Client: The target is a (2Fe-2S)-binding protein, and the binder is a nanobody.

Target sequence: MPHPVAKRSAVPPGTTLRVEVDGVEVLLCNVDGEIYAVEDLCTHDGGPLDQGELQGCRIMCPRHGALFDVTSGRALTLPAVVPLPTYEVRIEGDDIFVEV

Starting nanobody: QVQLVESGGGSVQAGGSLRLSCAASGQTSGIDFMGWFRQAPGKEREGVAALKVSSGTTYYADSVKGRFTVSLDNAKNTVYLQMNSLKPEDTALYYCAALRIEYRGESEFEVKQYWGQGTQVTVSA

Here is the predicted structure of the unmutated complex.
Amino acid sequence: MPHPVAKRSAVPPGTTLRVEVDGVEVLLCNVDGEIYAVEDLCTHDGGPLDQGELQGCRIMCPRHGALFDVTSGRALTLPAVVPLPTYEVRIEGDDIFVEV
Amino acid sequence: QVQLVESGGGSVQAGGSLRLSCAASGQTSGIDFMGWFRQAPGKEREGVAALKVSSGTTYYADSVKGRFTVSLDNAKNTVYLQMNSLKPEDTALYYCAALRIEYRGESEFEVKQYWGQGTQVTVSA
């Protein structure tokens, strides 16, 4: 396995952290203690999501307010209709690993 | 402020076609996007198709691209979803949606999302 991408302690519940994994910009999202990984890229206009607000399992794109479910990548509201790519997350102790 | 009323849902066999309509009324000027979402039983709502009102630019989920077409008749304030080559996996409650972006100052905006009540599409094998 490659090196961990982040420490779990660096992503407290309700927060996100942008990391780069093998050339892919990934947003780590802590939903009530569970870490999910989505591509840090709004599918409507290509803008980054890491400045958006995480509300429960939903990340809001800061450009036009599209909501995405970070557990599945699904686009929940206009203007986005294309889901986000999601990535497998593995936790070992305080280390987060992401398969891109 | 904006009311959306869907019609055109129903039952059809796989390979068939249906055309959904969504009539918008009320304060329809300034709507920035219109589109369609769907929700199958036991699944989360997912995006299907969207249209930017000012340009006519369309967007589709990969699962429907090439089979579904979204279009707008501005004179009637009506968005359509033409669904061809329907599959059992397309069975869902289909919702019309509209989005208005309202700017509230220098760097602030508010989005207003409007939703219809949904129209059922059932595709049998």

Where do they meet?

Consultant: Mostly on the target's loops, around H44, P62 to H64 and R74 to V82. Numbering is sequential along each chain, without an antibody scheme. Mutated residues are always the nanobody's, and the partners I name are the target's. Every structure and binding verdict here comes from computation, not experiment.

Client: What does E106→S do in CDR3, where the glutamate has no lasting contact?

Consultant: It is predicted to be harmless, with no real gain. Serine also stays clear of the target, though the nanobody's Q113 adds a hydrogen bond to T77. The starting design remains the current lead.

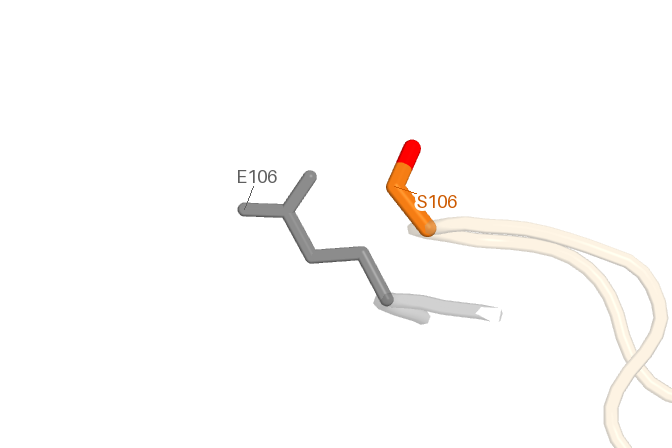
E106→S has no target residue near enough to draw; close-ups show old side chains in gray, new ones in orange and target residues in blue. Dashes in these pictures mark polar contacts in a single prediction; only those that persist from model to model count as bonds in the text.

Client: And L99→E? That CDR3 leucine rests against L78 and P79.

Consultant: This is predicted to weaken binding, and no reliable pose emerges. A negative charge is probably costly beside those nonpolar side chains.

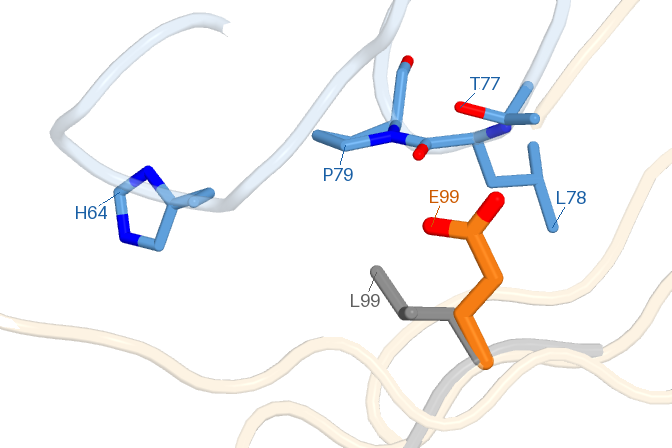
L99→E is overlaid on the earlier pose beside target H64, T77, L78 and P79.

Client: F109 in CDR3 only grazes P62 through G65. What about F109→T?

Consultant: Predicted binding is essentially unchanged, so it isn't kept. Threonine makes no steady contact, while the nanobody's Q113 settles against L78. The ring apparently contributes little.

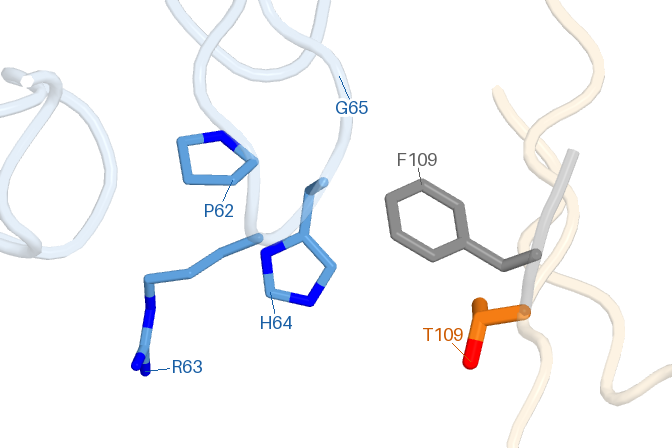
F109→T is shown with target P62, R63, H64 and G65.

Client: Take Y59→A + L99→F + F109→M. Y59 in CDR2 leans on H44, L99 on L78 and P79, and F109 skims the H64 loop.

Consultant: Together they are predicted to destabilize the complex. With three mutations and no dependable pose, I can't assign the blame.

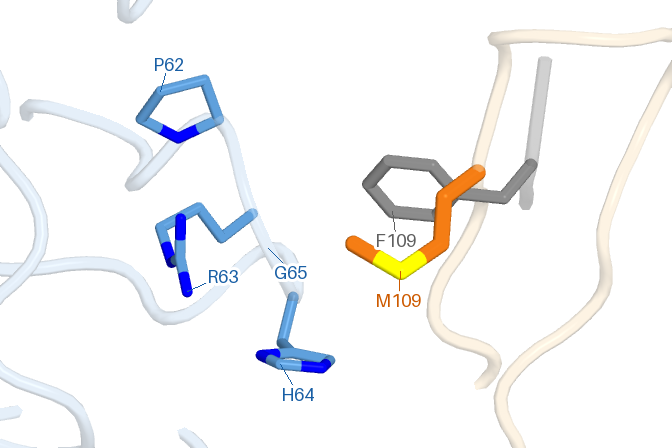
F109→M is overlaid on the earlier pose near target P62 to G65.

Client: How about A97→V + Q113→L in CDR3? A97 touches L78, while Q113 lies against T77 and hydrogen-bonds to the L78 backbone.

Consultant: The pair is computed to be unfavorable, leaving the pose uncertain. Leucine's side chain cannot hydrogen-bond, and valine may crowd L78; either could matter.

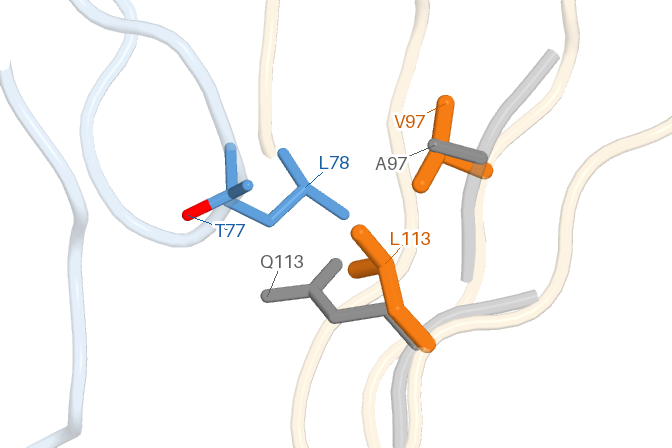
A97→V and Q113→L appear with target T77 and L78.

Client: And F33→L + L99→V? F33 in CDR1 contacts H44 and P79, and L99 contacts L78 and P79.

Consultant: Weaker binding is predicted, without a trustworthy pose. Both side chains shrink, which may leave P79 poorly covered, but their effects can't be separated.

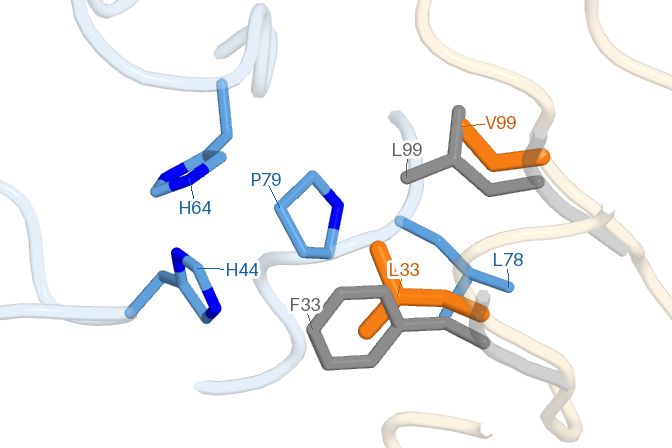
F33→L and L99→V appear with target H44, H64, L78 and P79.

Client: What does A97→V do alone, where alanine meets L78?

Consultant: It is predicted to be harmful, and the model finds no convincing placement. Two extra methyl groups suffice, suggesting little spare room against L78.

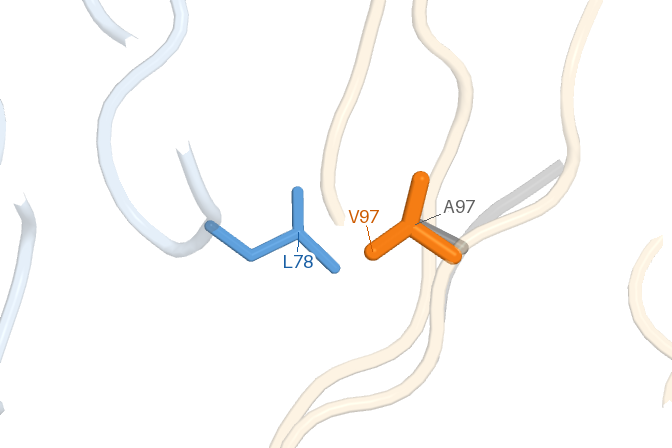
A97→V is shown beside target L78.

Client: Consider F109→Y + Q113→M. F109 brushes the H64 loop, and Q113 meets T77 and the L78 backbone.

Consultant: That mutant is predicted to destabilize the complex and has no clear pose. Losing glutamine's polar amide is one possible cause, though the added hydroxyl at 109 could also be responsible.

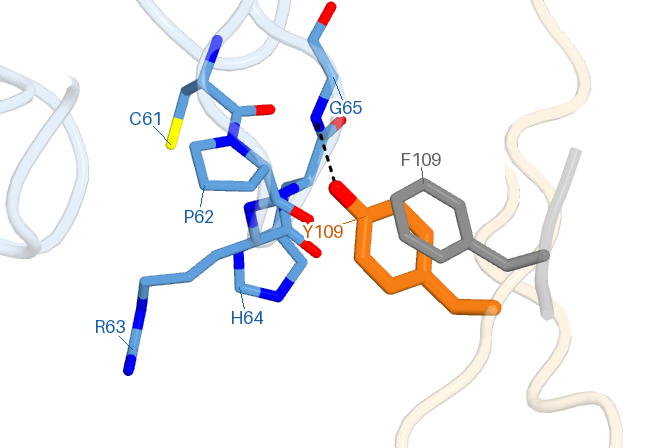
F109→Y is shown with target C61 to G65.

Client: What about G35→S + Y59→W? G35 in CDR1 just reaches L78, and Y59 sits on H44.

Consultant: The combination is computed to be unfavorable, with no secure docking. Both mutations add bulk, so crowding at either place is plausible.

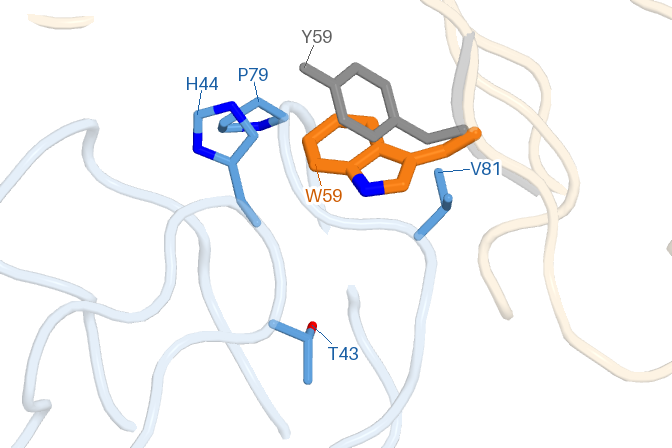
Y59→W is overlaid on the earlier pose near target T43, H44, P79 and V81.

Client: And G35→D, at that same light contact with L78?

Consultant: It is predicted to weaken binding, again without a reliable pose. Aspartate probably forces both volume and charge against the leucine. The current lead is still the starting design.

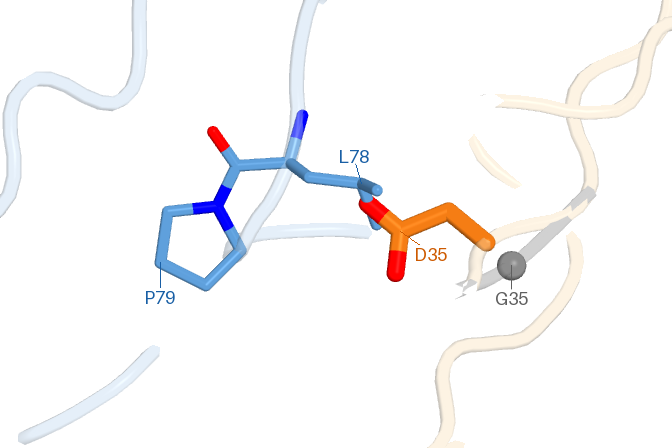
G35→D is overlaid on the earlier pose beside target L78 and P79.

Client: How does Y59→A + F109→L fare? The tyrosine contacts H44, and the phenylalanine skims P62 through G65.

Consultant: This pair is predicted to strengthen binding and becomes the current lead. A59 gives up H44 and lightly touches V81, while L109 nestles against H64. Leucine may fit that loop better, though neither mutation is isolated. Evidently the tyrosine isn't indispensable.

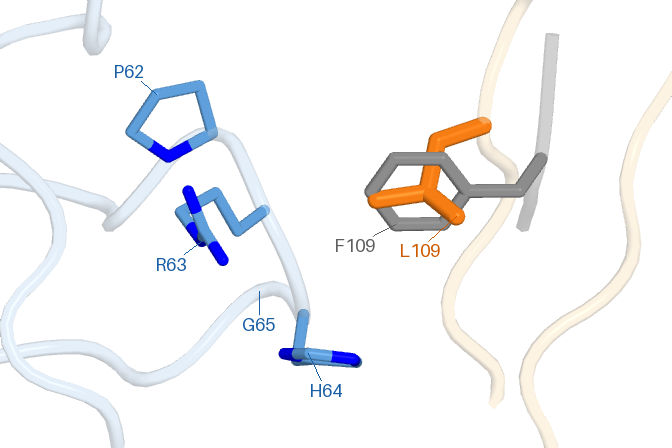
F109→L is shown with target P62, R63, H64 and G65.

Client: On that background, what about L99→K, replacing the leucine against L78 and P79?

Consultant: Lysine is predicted to stabilize the complex and is carried forward. It still lies against L78 and adds hydrogen bonds to T77 and the backbones of G65 and L78. Its long carbon chain probably stands in for leucine while its amine donates to backbone carbonyls, which glutamate cannot do.

Elsewhere, the nanobody's F33 gains H64, and its R45 trades a hydrogen bond with L76 for one with R74. Its E44 loses a hydrogen bond to S72 but also escapes the like charge of D69.

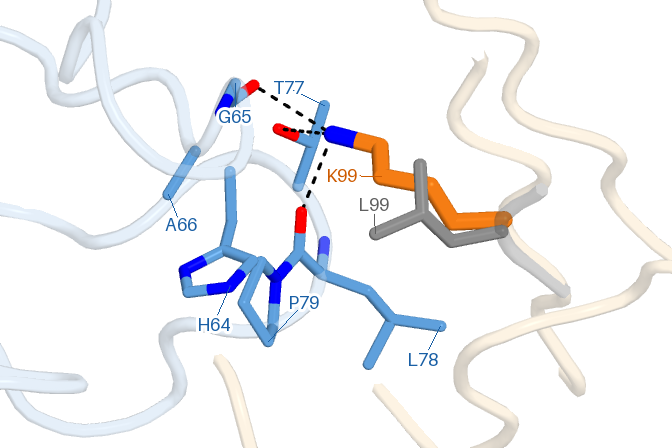
L99→K is shown with target H64, G65, A66, T77, L78 and P79.

Client: V111 in CDR3 has only glancing contact with M60, H64 and G65. What does V111→F do?

Consultant: The mutation is predicted to be helpful, and it joins the current lead. The ring lies across M60, R63, H64 and G65, although the nanobody's Q113 stops packing against L78. Phenylalanine likely covers a surface that valine could hardly reach.

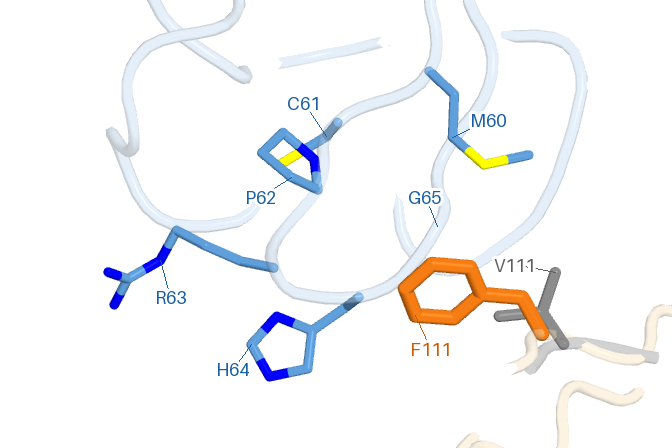
V111→F is shown with target M60 to G65.

Client: And G35→L + A50→F? G35 grazes L78, and A50 in CDR2 grazes L78, P79 and V81.

Consultant: They are predicted to destabilize the complex severely, leaving no credible pose. Two large side chains probably take space the target's loop needs. Every mutant that enlarges position 35 has fared worse, but this one can't separate the two positions.

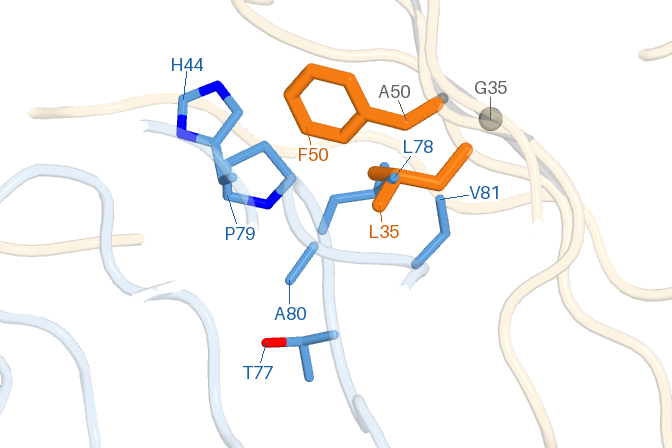
G35→L and A50→F are overlaid on the earlier pose near target H44 and T77 to V81.

Client: What about A97→G, removing the methyl that touches L78?

Consultant: It is predicted to be harmless but no better, so alanine stays. Glycine only brushes L78; the nanobody's F33 loses L78 while its W115 gains T77. This position seems to tolerate shrinking more readily than growth.

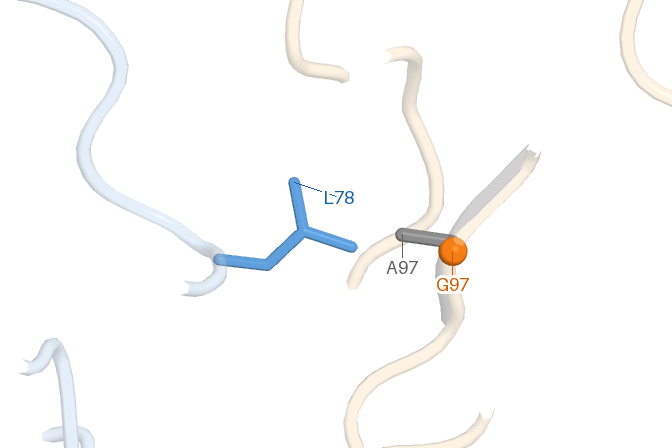
A97→G is shown beside target L78.

Client: Take R100→V + R104→L + Q113→N in CDR3. Neither arginine has a steady contact, while Q113 meets T77 and hydrogen-bonds to the L78 backbone.

Consultant: The trio is computed to be favorable and becomes the current lead. V100 and L104 stay off the target. N113 keeps T77 but lacks the backbone bond, and the nanobody's K99 loses its hydrogen bond to T77. These contacts don't explain the gain, and no single mutation can be credited.

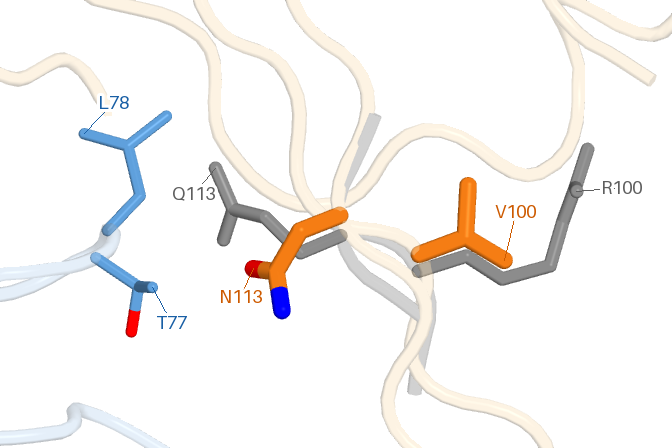
Q113→N and R100→V appear with target T77 and L78.

Client: And A97→L + F111→L? A97 touches L78, and F111 covers M60 and R63 through G65.

Consultant: Binding is predicted to weaken sharply, with no dependable pose, so neither is kept. Crowding at 97 would fit the valine result, and losing the ring at 111 may add to it.

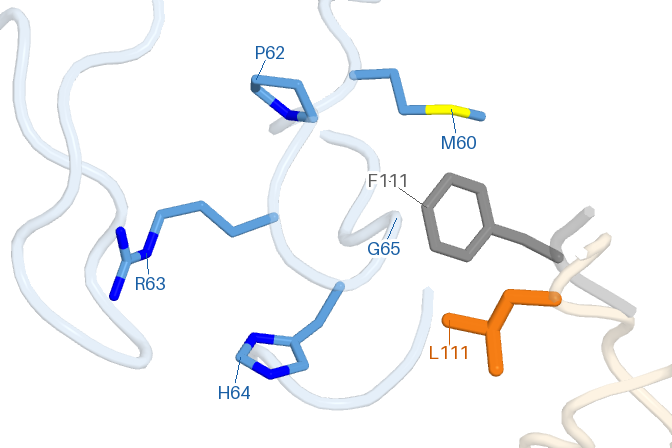
F111→L is overlaid on the earlier pose near target M60 and P62 to G65.

Client: Which design comes out best overall?

Consultant: The one carrying Y59→A + L99→K + R100→V + R104→L + F109→L + V111→F + Q113→N. It is predicted to bind far better than the start, with a confidently modelled interface.

Final sequence: QVQLVESGGGSVQAGGSLRLSCAASGQTSGIDFMGWFRQAPGKEREGVAALKVSSGTTAYADSVKGRFTVSLDNAKNTVYLQMNSLKPEDTALYYCAAKVIEYLGESELEFKNYWGQGTQVTVSA

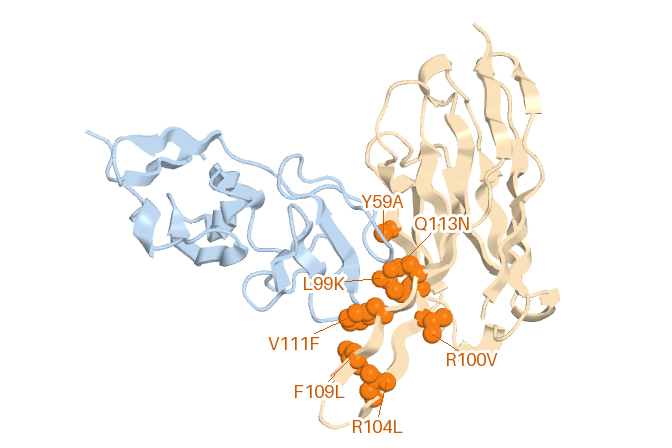
The final complex shows the target in pale blue, the nanobody in pale orange and side chains that differ from the start as orange spheres.

Client: So what does this target want from a binder?

Consultant: The predictions favor nonpolar cover around the target's L76 to V81, especially L78. The nanobody's F33 and framework F37 provide it, alongside small residues: glycine at 35, alanine at 50, and alanine or glycine at 97.

They also favor lysine at 99, reaching the backbones of G65 and L78, and phenylalanine at 111, over M60 and the H64 loop. The nanobody's I101 touches H64, its N113 offers a polar side chain beside T77, and its framework E44 forms a salt bridge with R74, though I101 and E44 are never varied.

The predictions argue against acidic residues at 35 or 99 and extra bulk at 35 or 97. Enlarging 50, shrinking 33 or making 113 nonpolar also looks risky, but that evidence comes only from combined mutations.